# Fitting a nanobody to an acyl carrier protein

How does a protein grip a surface that is partly oily and partly polar? The site on this acyl carrier protein from Micromonospora echinofusca mixes helical leucines and alanines with serine, aspartate and exposed backbone. A binder must cover the hydrocarbon while supplying partners for any polar groups it takes away from water.

The binder here is a nanobody (VHH). All structures and outcomes below are computed, so any statement about binding is a prediction, not a measurement.

Target sequence: MTGAAEGAEDSHQRILVALVRARGFPQADGDDDLLALGLTSLDLLQLGADIEKEFGVPVDLGVLLAAPSIDSLAGVLRGGAQDEAAAT

Starting nanobody: QVQLQESGGGLVQAGGSLRLSCAASEHDTDIRISGWFRQAPGKEREFVAAIFLSGGATYYADSVKGRFTISRDNAKRTQYLQMSSLKPEDTAVYYCAAITAGSSRRPNPNSRYWGQGTQVTVSS

This is the structural model for those sequences.
Amino acid sequence: MTGAAEGAEDSHQRILVALVRARGFPQADGDDDLLALGLTSLDLLQLGADIEKEFGVPVDLGVLLAAPSIDSLAGVLRGGAQDEAAAT
Amino acid sequence: QVQLQESGGGLVQAGGSLRLSCAASEHDTDIRISGWFRQAPGKEREFVAAIFLSGGATYYADSVKGRFTISRDNAKRTQYLQMSSLKPEDTAVYYCAAITAGSSRRPNPNSRYWGQGTQVTVSS
């Protein structure tokens, strides 16, 4: 039974952690702050491009900077898409 | 703890210019990134510009590229947003932001600081 591993928030969080790890931060997990992990401005821009490619949602630098953790970012990306849909 | 105070907002005609300023209080917390966000009535807060204190790299939202310039005077702990070729769509409350990184990998509730905002109104 894989119920604990599946869900929209789990999926976003899992993929985001994988993207951050692929950028050279293999110790990253959902509780980590991207800046405290040591991502540079270039890393953040490249991460934003990776996220857009993966989720099909444009991600600007401000979204990345405002989120205090990868879990928070996962929530913002999911909620941002929902907020945009709700606004329509 | 960082305290931020914006100034320089106001009413300006389309095509005009404004310069926003944001002064940060000095505390033991190191600011790594300074930025500006804005929020129009009924809309989500959106990113405008950021400057990374290490290296001085600047970044802009597509909607303001070529019209706005962020800068920082580190000695005065003050950041600026020079806004040119203003459009009615730029009307919003502008918030300056300071982003710190603590010594811990985990988020700190005081790692993202926001000013109280300054109104910019661009009349057509």

Numbering is sequential along each chain and follows no antibody scheme. Each candidate is made from, and compared with, the baseline: the best design so far, initially the starting nanobody. Replacements are always in the nanobody, and residues of the other chain are marked as the target's.

## Isoleucine 99 to glutamine, serine 104 to glutamine

Q: What happens with glutamine at these CDR3 positions?

A: The modelled interaction gets much weaker, and no reliable pose emerges. Ile99 lay against target Leu35 and Leu65, while Ser104 only grazed target Ala36. A polar amide probably suits those leucines poorly, though the replacements are not tested separately. The baseline stays.

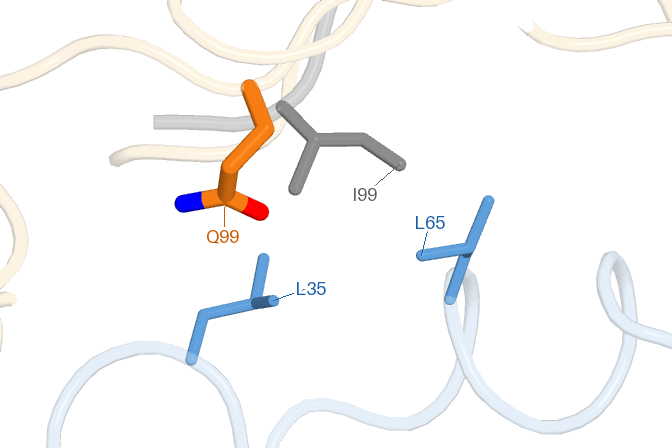
Isoleucine 99 to glutamine, overlaid on the earlier pose near target Leu35 and Leu65, with the old side chain gray, the new one orange and target residues blue. In every panel, a dashed line is a polar contact in that particular model; the description keeps to bonds found in a majority of the models.

## Phenylalanine 52 to alanine, arginine 106 to glutamate, proline 107 to asparagine

Q: How does a smaller CDR2 side chain combine with these CDR3 changes?

A: The result is a far weaker modelled interaction, without a trustworthy pose. Phe52 covered target Ser41 and Leu44, Pro107 met target Pro68 and Ser69, and Arg106 skimmed target Asp31. Lost packing and an acid near an acid could both contribute.

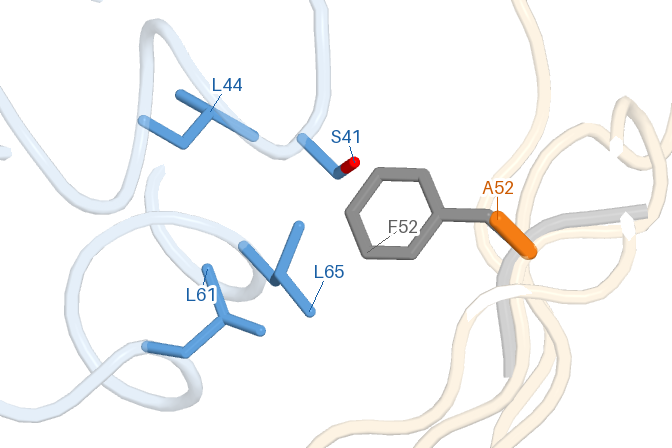
Phenylalanine 52 to alanine, overlaid on the earlier pose near target Ser41, Leu44, Leu61 and Leu65.

## Glycine 55 to glutamate, alanine 101 to proline

Q: What follows from an acid in CDR2 and a proline in CDR3?

A: The modelled interaction gets much stronger. Where Gly55 had no lasting contact, Glu55 hydrogen-bonds to the side chain and backbone of target Ser41. Pro101 keeps alanine's contact with target Leu35 and adds Ala36.

Elsewhere, Phe52 reaches target Leu65 and Ser104 forms a backbone-to-backbone hydrogen bond with target Ala36, although Arg105 loses its salt bridge to target Asp32. Glutamate plausibly anchors CDR2 while proline stiffens CDR3, but their shares are unknown. Both carry forward into the new baseline.

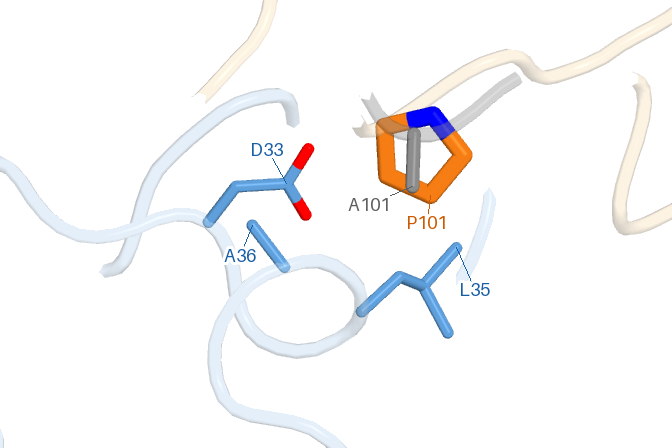
Alanine 101 to proline, with target Asp33, Leu35 and Ala36.

## Aspartate 28 to leucine, proline 101 to leucine

Q: How does leucine fare at these CDR1 and CDR3 positions?

A: It leaves the modelled interaction much weaker. Position 28 has no stable contact either way, and Leu101 still touches target Leu35 and Ala36. Arg105 regains its salt bridge, but Ser104 loses its backbone bond, suggesting that proline may shape the loop as well as pack.

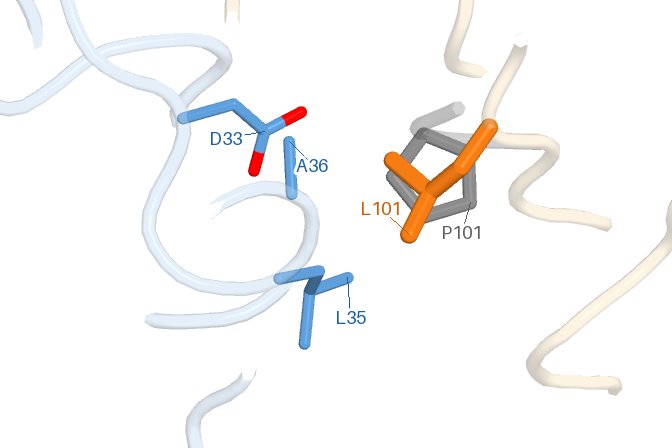
Proline 101 to leucine, with target Asp33, Leu35 and Ala36.

## Phenylalanine 52 to tryptophan, proline 101 to glutamine, serine 103 to glycine

Q: What comes of a larger CDR2 ring and a more flexible CDR3?

A: The modelled interaction weakens sharply. Despite its size, Trp52 misses target Leu61, which Phe52 reaches in the baseline. Gln101 leaves target Leu35 and Ala36, and Gly103 gives up a faint touch on the latter. Ile33 also loses target Leu65, so poorer nonpolar coverage is a likely cause.

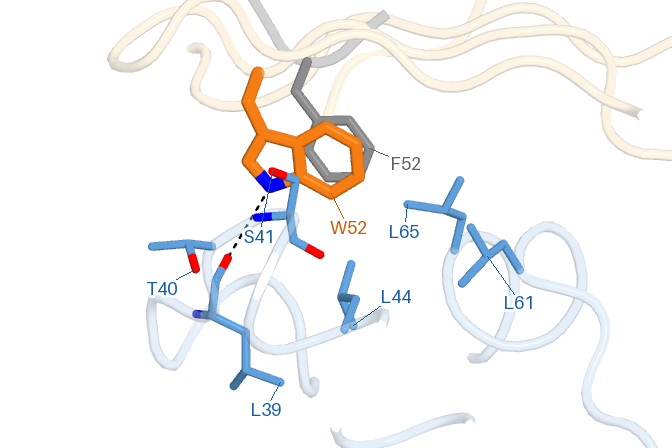
Phenylalanine 52 to tryptophan, with target Ser41, Leu44, Leu61 and Leu65.

## Serine 103 to histidine, serine 111 to isoleucine

Q: What if these CDR3 serines become bulkier?

A: The modelled interaction gets weaker. Both serines were marginal contacts; His103 now makes no lasting one, while Ile111 reaches target Leu35. However, the pose shifts, separating Ile33, Phe52 and Pro101 from target Leu65, Leu61 and Leu35, respectively. The new packing apparently fails to repay the old.

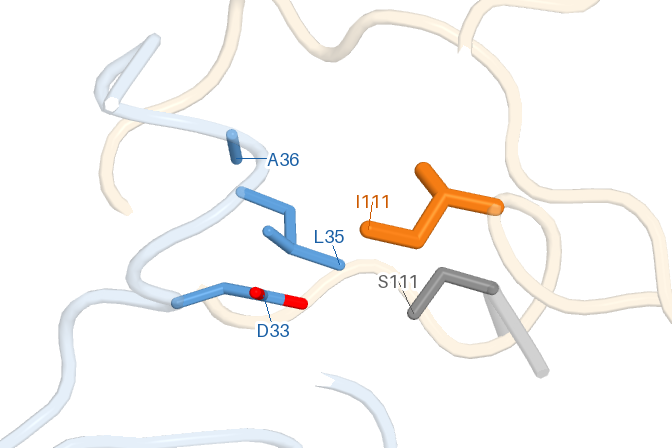
Serine 111 to isoleucine, with target Asp33, Leu35 and Ala36.

## Phenylalanine 52 to leucine, isoleucine 99 to phenylalanine, serine 104 to asparagine

Q: What does reshaping these CDR2 and CDR3 side chains do?

A: A much weaker modelled interaction results. In a shifted pose, Leu52 retains only target Ser41, Phe99 trades target Leu35 for Ala66, and Asn104 lacks the backbone bond to target Ala36. Positions 52 and 99 remain hydrophobic, so shape probably matters too.

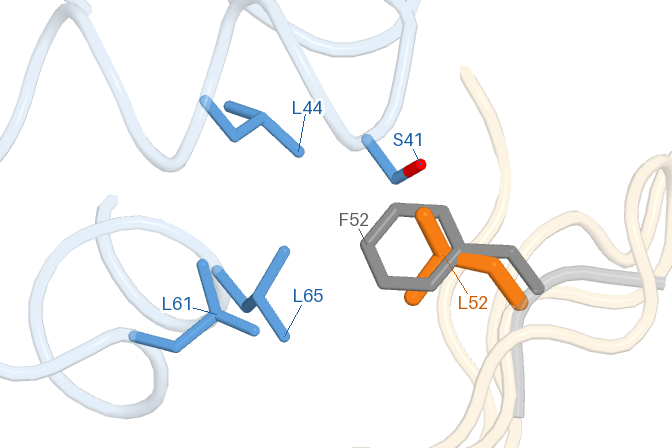
Phenylalanine 52 to leucine, with target Ser41, Leu44, Leu61 and Leu65.

## Isoleucine 33 to leucine, serine 111 to alanine

Q: How do these conservative replacements in CDR1 and CDR3 play out?

A: They make the modelled interaction far weaker. Ile33 rested on target Leu35 and Leu65, whereas Leu33 merely brushes Leu35. Ala111 loses a light touch on target Asp33. The nanobody moves, and Pro101 and Ser104 disengage. Branching next to the backbone, which leucine lacks, may matter at position 33.

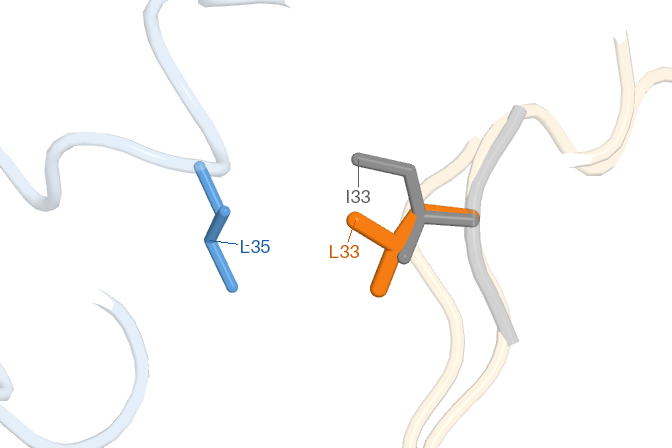
Isoleucine 33 to leucine near target Leu35, with the old binder overlaid on the new pose.

## Glycine 102 to arginine, proline 107 to aspartate, arginine 112 to tyrosine

Q: What happens when the charges in CDR3 are rearranged?

A: The modelled interaction becomes much weaker, with no dependable pose. Gly102 and Pro107 only skirted target Ala36. Arg112, however, formed a salt bridge with target Asp33, hydrogen-bonded to the backbone of target Leu65 and Ala67, and lay against target Pro68. Uncharged tyrosine cannot reproduce that network, making it a leading suspect.

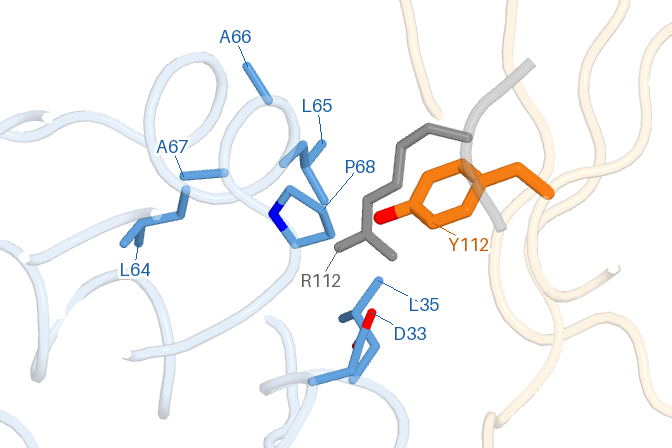
Arginine 112 to tyrosine, with target Asp33, Leu65, Ala67 and Pro68.

## Isoleucine 99 to phenylalanine, arginine 112 to methionine

Q: How does a more hydrophobic CDR3 perform?

A: The modelled interaction is far weaker. Met112 touches target Ala66 but offers neither arginine's charge nor its hydrogen-bond donors. Phe99 keeps target Leu65 and again misses Leu35, and the pose shifts. Either loss could be responsible.

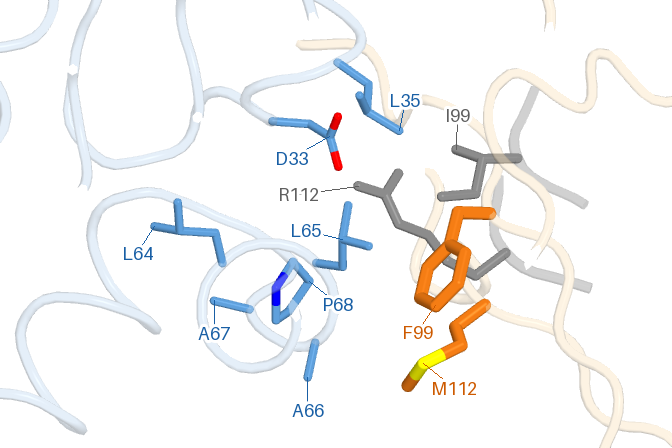
Arginine 112 to methionine and isoleucine 99 to phenylalanine, with target Asp33, Leu35, Leu65 and Ala66.

## Phenylalanine 52 to leucine, proline 101 to glycine, glycine 102 to aspartate

Q: What follows from changing these rings in CDR2 and CDR3 and adding an acid?

A: The modelled interaction weakens greatly, and no convincing pose remains. Phe52 spanned target Leu44, Leu61 and Leu65, Pro101 covered target Leu35 and Ala36, and Gly102 just reached that alanine. Less nonpolar surface and a looser loop are plausible explanations.

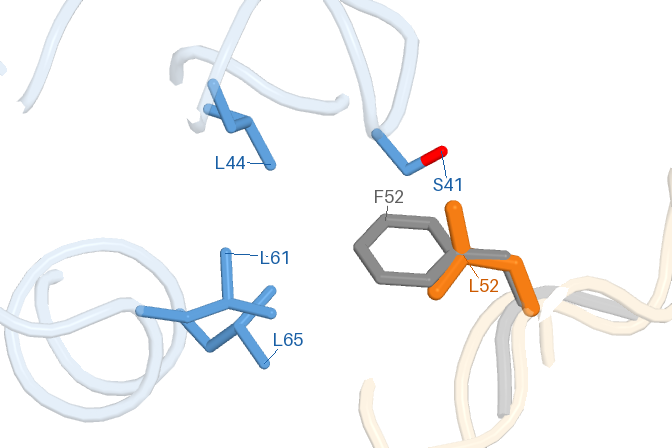
Phenylalanine 52 to leucine, overlaid on the earlier pose near target Ser41, Leu44, Leu61 and Leu65.

## Tyrosine 59 to arginine, proline 101 to phenylalanine, arginine 112 to tyrosine

Q: What if CDR2 gains a positive charge and CDR3 gains aromatic rings?

A: The modelled interaction is much weaker, and the pose is uncertain. Tyr59 hydrogen-bonded to target Ser41 while covering target Leu45 and Leu61, surroundings that probably disfavor a charge. Pro101's fit and Arg112's salt bridge are also at stake, so blame cannot be assigned.

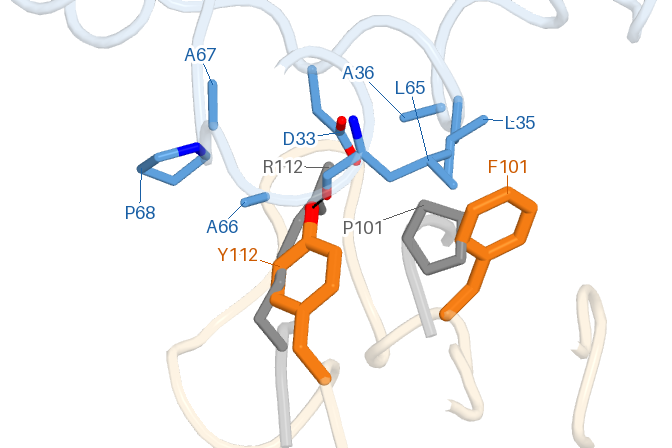
Arginine 112 to tyrosine and proline 101 to phenylalanine, with target Asp33, Leu35, Ala36 and Leu65.

## Isoleucine 33 to valine, alanine 57 to asparagine, threonine 100 to isoleucine

Q: What comes of a modest change in each CDR?

A: The modelled interaction gets stronger. Val33, branched like isoleucine, preserves the packing on target Leu35 and Leu65. Asn57 turns alanine's slight touch on target Ser41 into a hydrogen bond, while position 100 has no lasting contact before or after. The new bond is an attractive explanation, but it is not isolated. All three replacements enter the baseline.

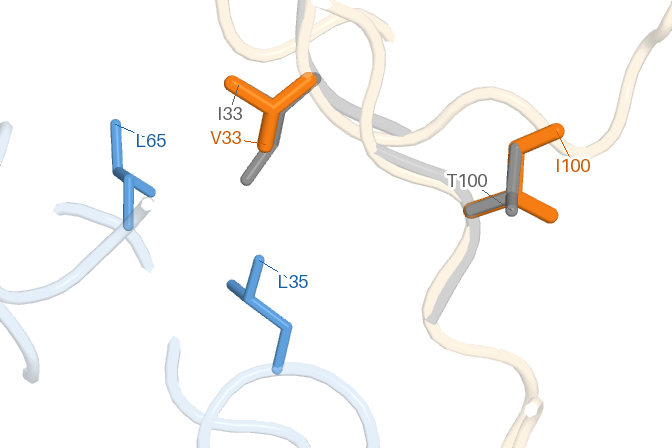
Isoleucine 33 to valine and threonine 100 to isoleucine, with target Leu35 and Leu65.

## Glycine 102 to isoleucine, serine 103 to tyrosine

Q: What does extra bulk in the middle of CDR3 do?

A: It weakens the modelled interaction. Both original residues grazed target Ala36; now Tyr103 rests on it, while Ile102 skims it and target Asp33. Arg105 gains a salt bridge to target Asp32, but Ser104's backbone bond disappears, perhaps because the loop must bend differently.

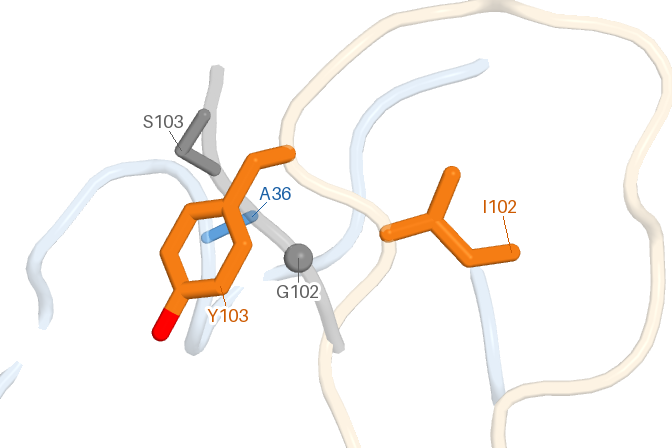
Glycine 102 to isoleucine and serine 103 to tyrosine near target Ala36, with the old binder overlaid on the new pose.

## Valine 33 to isoleucine, proline 101 to asparagine

Q: How does the original CDR1 residue pair with an amide in CDR3?

A: The modelled interaction turns much weaker. Ile33 keeps target Leu35 but not Leu65, and Asn101 abandons target Leu35 and Ala36. As the pose shifts, framework Phe37 and Phe47 lose target Gly62 and Leu61, respectively. Earlier baselines tolerated Ile33, so suspicion falls mainly on asparagine.

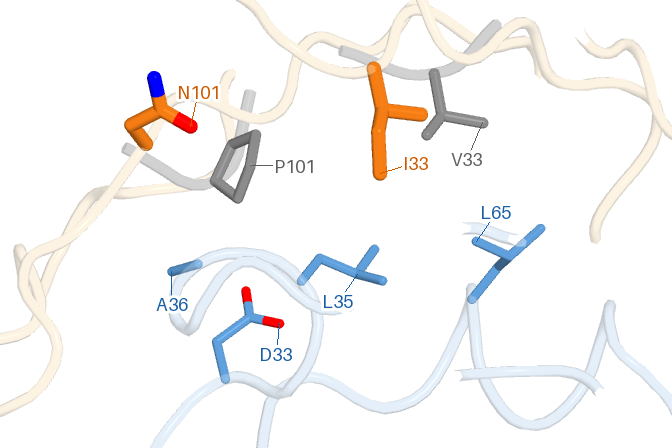
Valine 33 to isoleucine and proline 101 to asparagine, with target Leu35, Ala36 and Leu65.

## Arginine 32 to isoleucine, phenylalanine 52 to tyrosine, proline 101 to valine

Q: What happens with these replacements spread across the CDRs?

A: The modelled interaction gets far weaker. Ile32 packs against target Leu35 where Arg32 hydrogen-bonded to its backbone. Tyr52 gains target Thr40 but loses Leu61 and Leu65, possibly because its hydroxyl is unwelcome among leucines. Val101 holds only target Ala36, and Ser104's bond is lost.

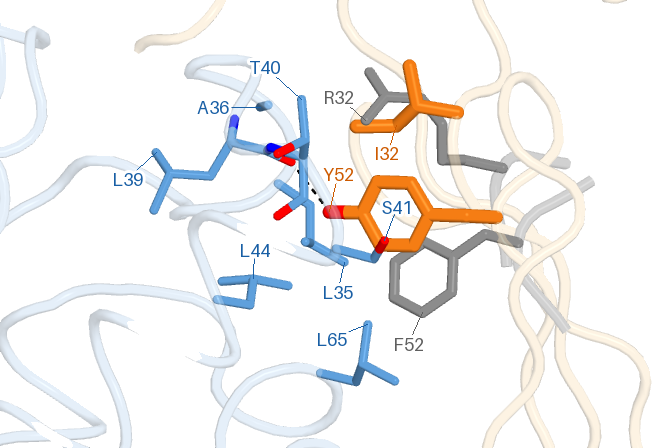
Phenylalanine 52 to tyrosine and arginine 32 to isoleucine, with target Leu35, Thr40, Ser41, Leu44 and Leu65.

## Phenylalanine 52 to valine, serine 104 to tryptophan

Q: What if CDR2 loses a ring while CDR3 gains one?

A: The exchange greatly weakens the modelled interaction. Trp104 keeps the backbone bond to target Ala36 and adds packing on target Leu37. Val52, though, leaves the target's leucines and hardly reaches Ser41. The pose shifts and Asn57 loses its hydrogen bond, pointing toward CDR2 as the likelier problem.

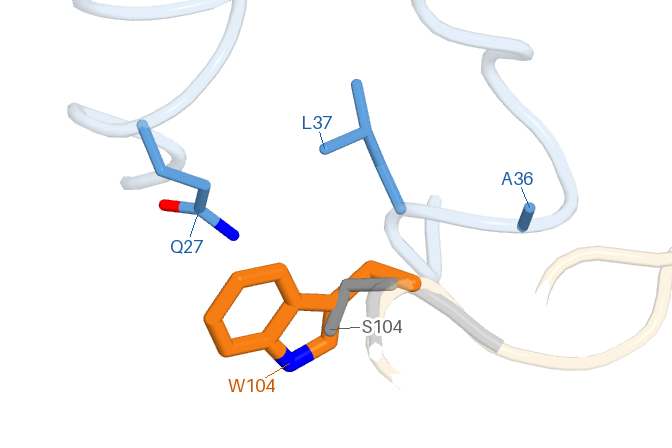
Serine 104 to tryptophan, with target Gln27, Ala36 and Leu37.

## Serine 111 to arginine, arginine 112 to proline

Q: What happens when this CDR3 arginine moves back one position?

A: The modelled interaction gets weaker. Arg111 takes over the salt bridge to target Asp33 and the backbone bonds to target Leu65 and Ala67, while Pro112 meets target Ala66. Yet Ile99 loses target Leu35 and Ser104 loses its bond. The network survives, seemingly at a cost to the loop's fit.

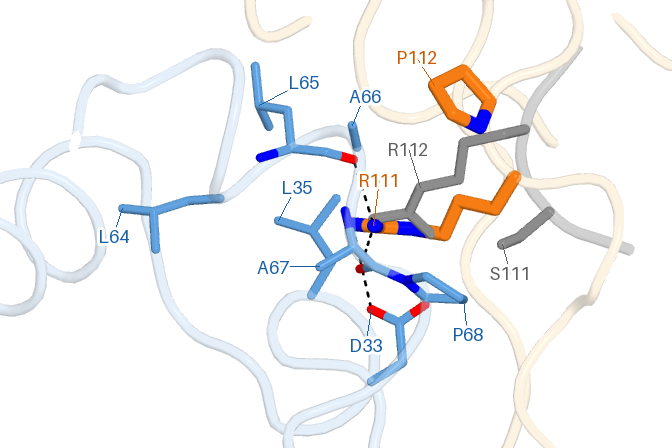
Serine 111 to arginine and arginine 112 to proline near target Asp33, Leu65 and Ala67, with the old binder overlaid on the new pose.

## Arginine 32 to asparagine, tyrosine 59 to phenylalanine, arginine 112 to serine

Q: How does trimming a polar side chain in each CDR turn out?

A: The modelled interaction ends up much weaker. Asn32 touches target Leu35 without arginine's hydrogen bond. Phe59 keeps tyrosine's packing but cannot hydrogen-bond to target Ser41. Ser112 retains only the bond to target Leu65, and a new bond from Ser111 to target Asp33 apparently cannot offset these losses.

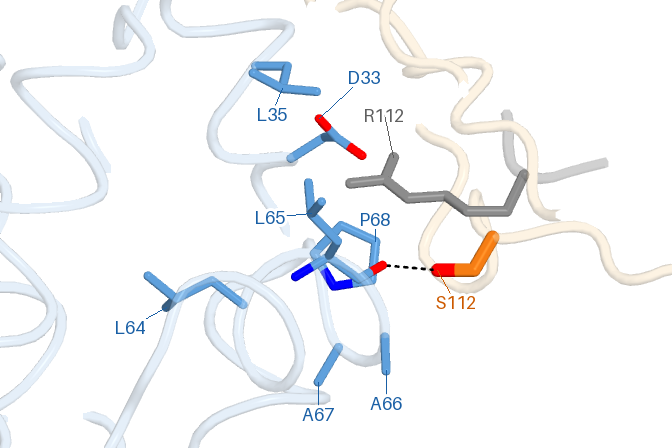
Arginine 112 to serine, with target Asp33, Leu65, Ala67 and Pro68.

## The resulting design

The best design is the baseline carrying Val33, Glu55, Asn57, Ile100 and Pro101. Its modelled interaction is much stronger than the starting nanobody's, and its interface is predicted with confidence.

Final nanobody: QVQLQESGGGLVQAGGSLRLSCAASEHDTDIRVSGWFRQAPGKEREFVAAIFLSEGNTYYADSVKGRFTISRDNAKRTQYLQMSSLKPEDTAVYYCAAIIPGSSRRPNPNSRYWGQGTQVTVSS

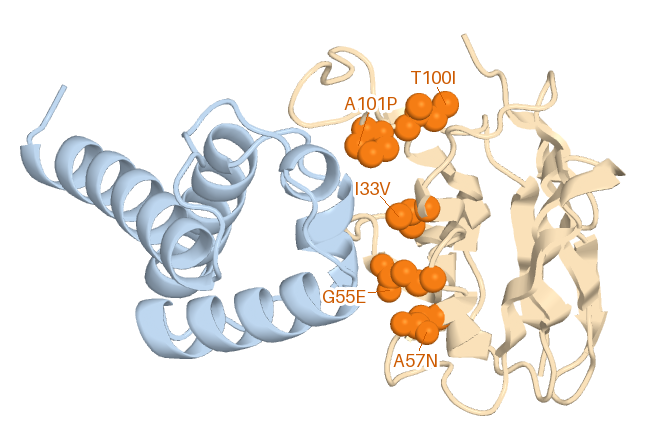
The final complex, with the target pale blue, the nanobody pale orange and side chains that differ from the start as orange spheres.

## What this target wants from a binder

The predictions favor closely fitted hydrocarbon over the target's leucines. That means valine or isoleucine at 33 and isoleucine at 99 against target Leu35 and Leu65, phenylalanine at 52 across target Leu44, Leu61 and Leu65, and proline at 101 over target Leu35 and Ala36. Framework Phe37 and Phe47 cover target Gly62.

Around this patch, they favor specific polar partners. Glu55, Asn57 and Tyr59 hydrogen-bond to target Ser41, while Arg32 and Ser104 engage the backbone of target Leu35 and Ala36, respectively. Arg112 links target Asp33 with the backbone of target Leu65 and Ala67.

Because every candidate combines replacements, individual preferences remain inferences. Still, the predictions argue against polar side chains at 99 or 101, resizing Phe52, removing Arg112, and adding bulk at 102 or 103. An extra contact tends not to pay when it disturbs those already in place.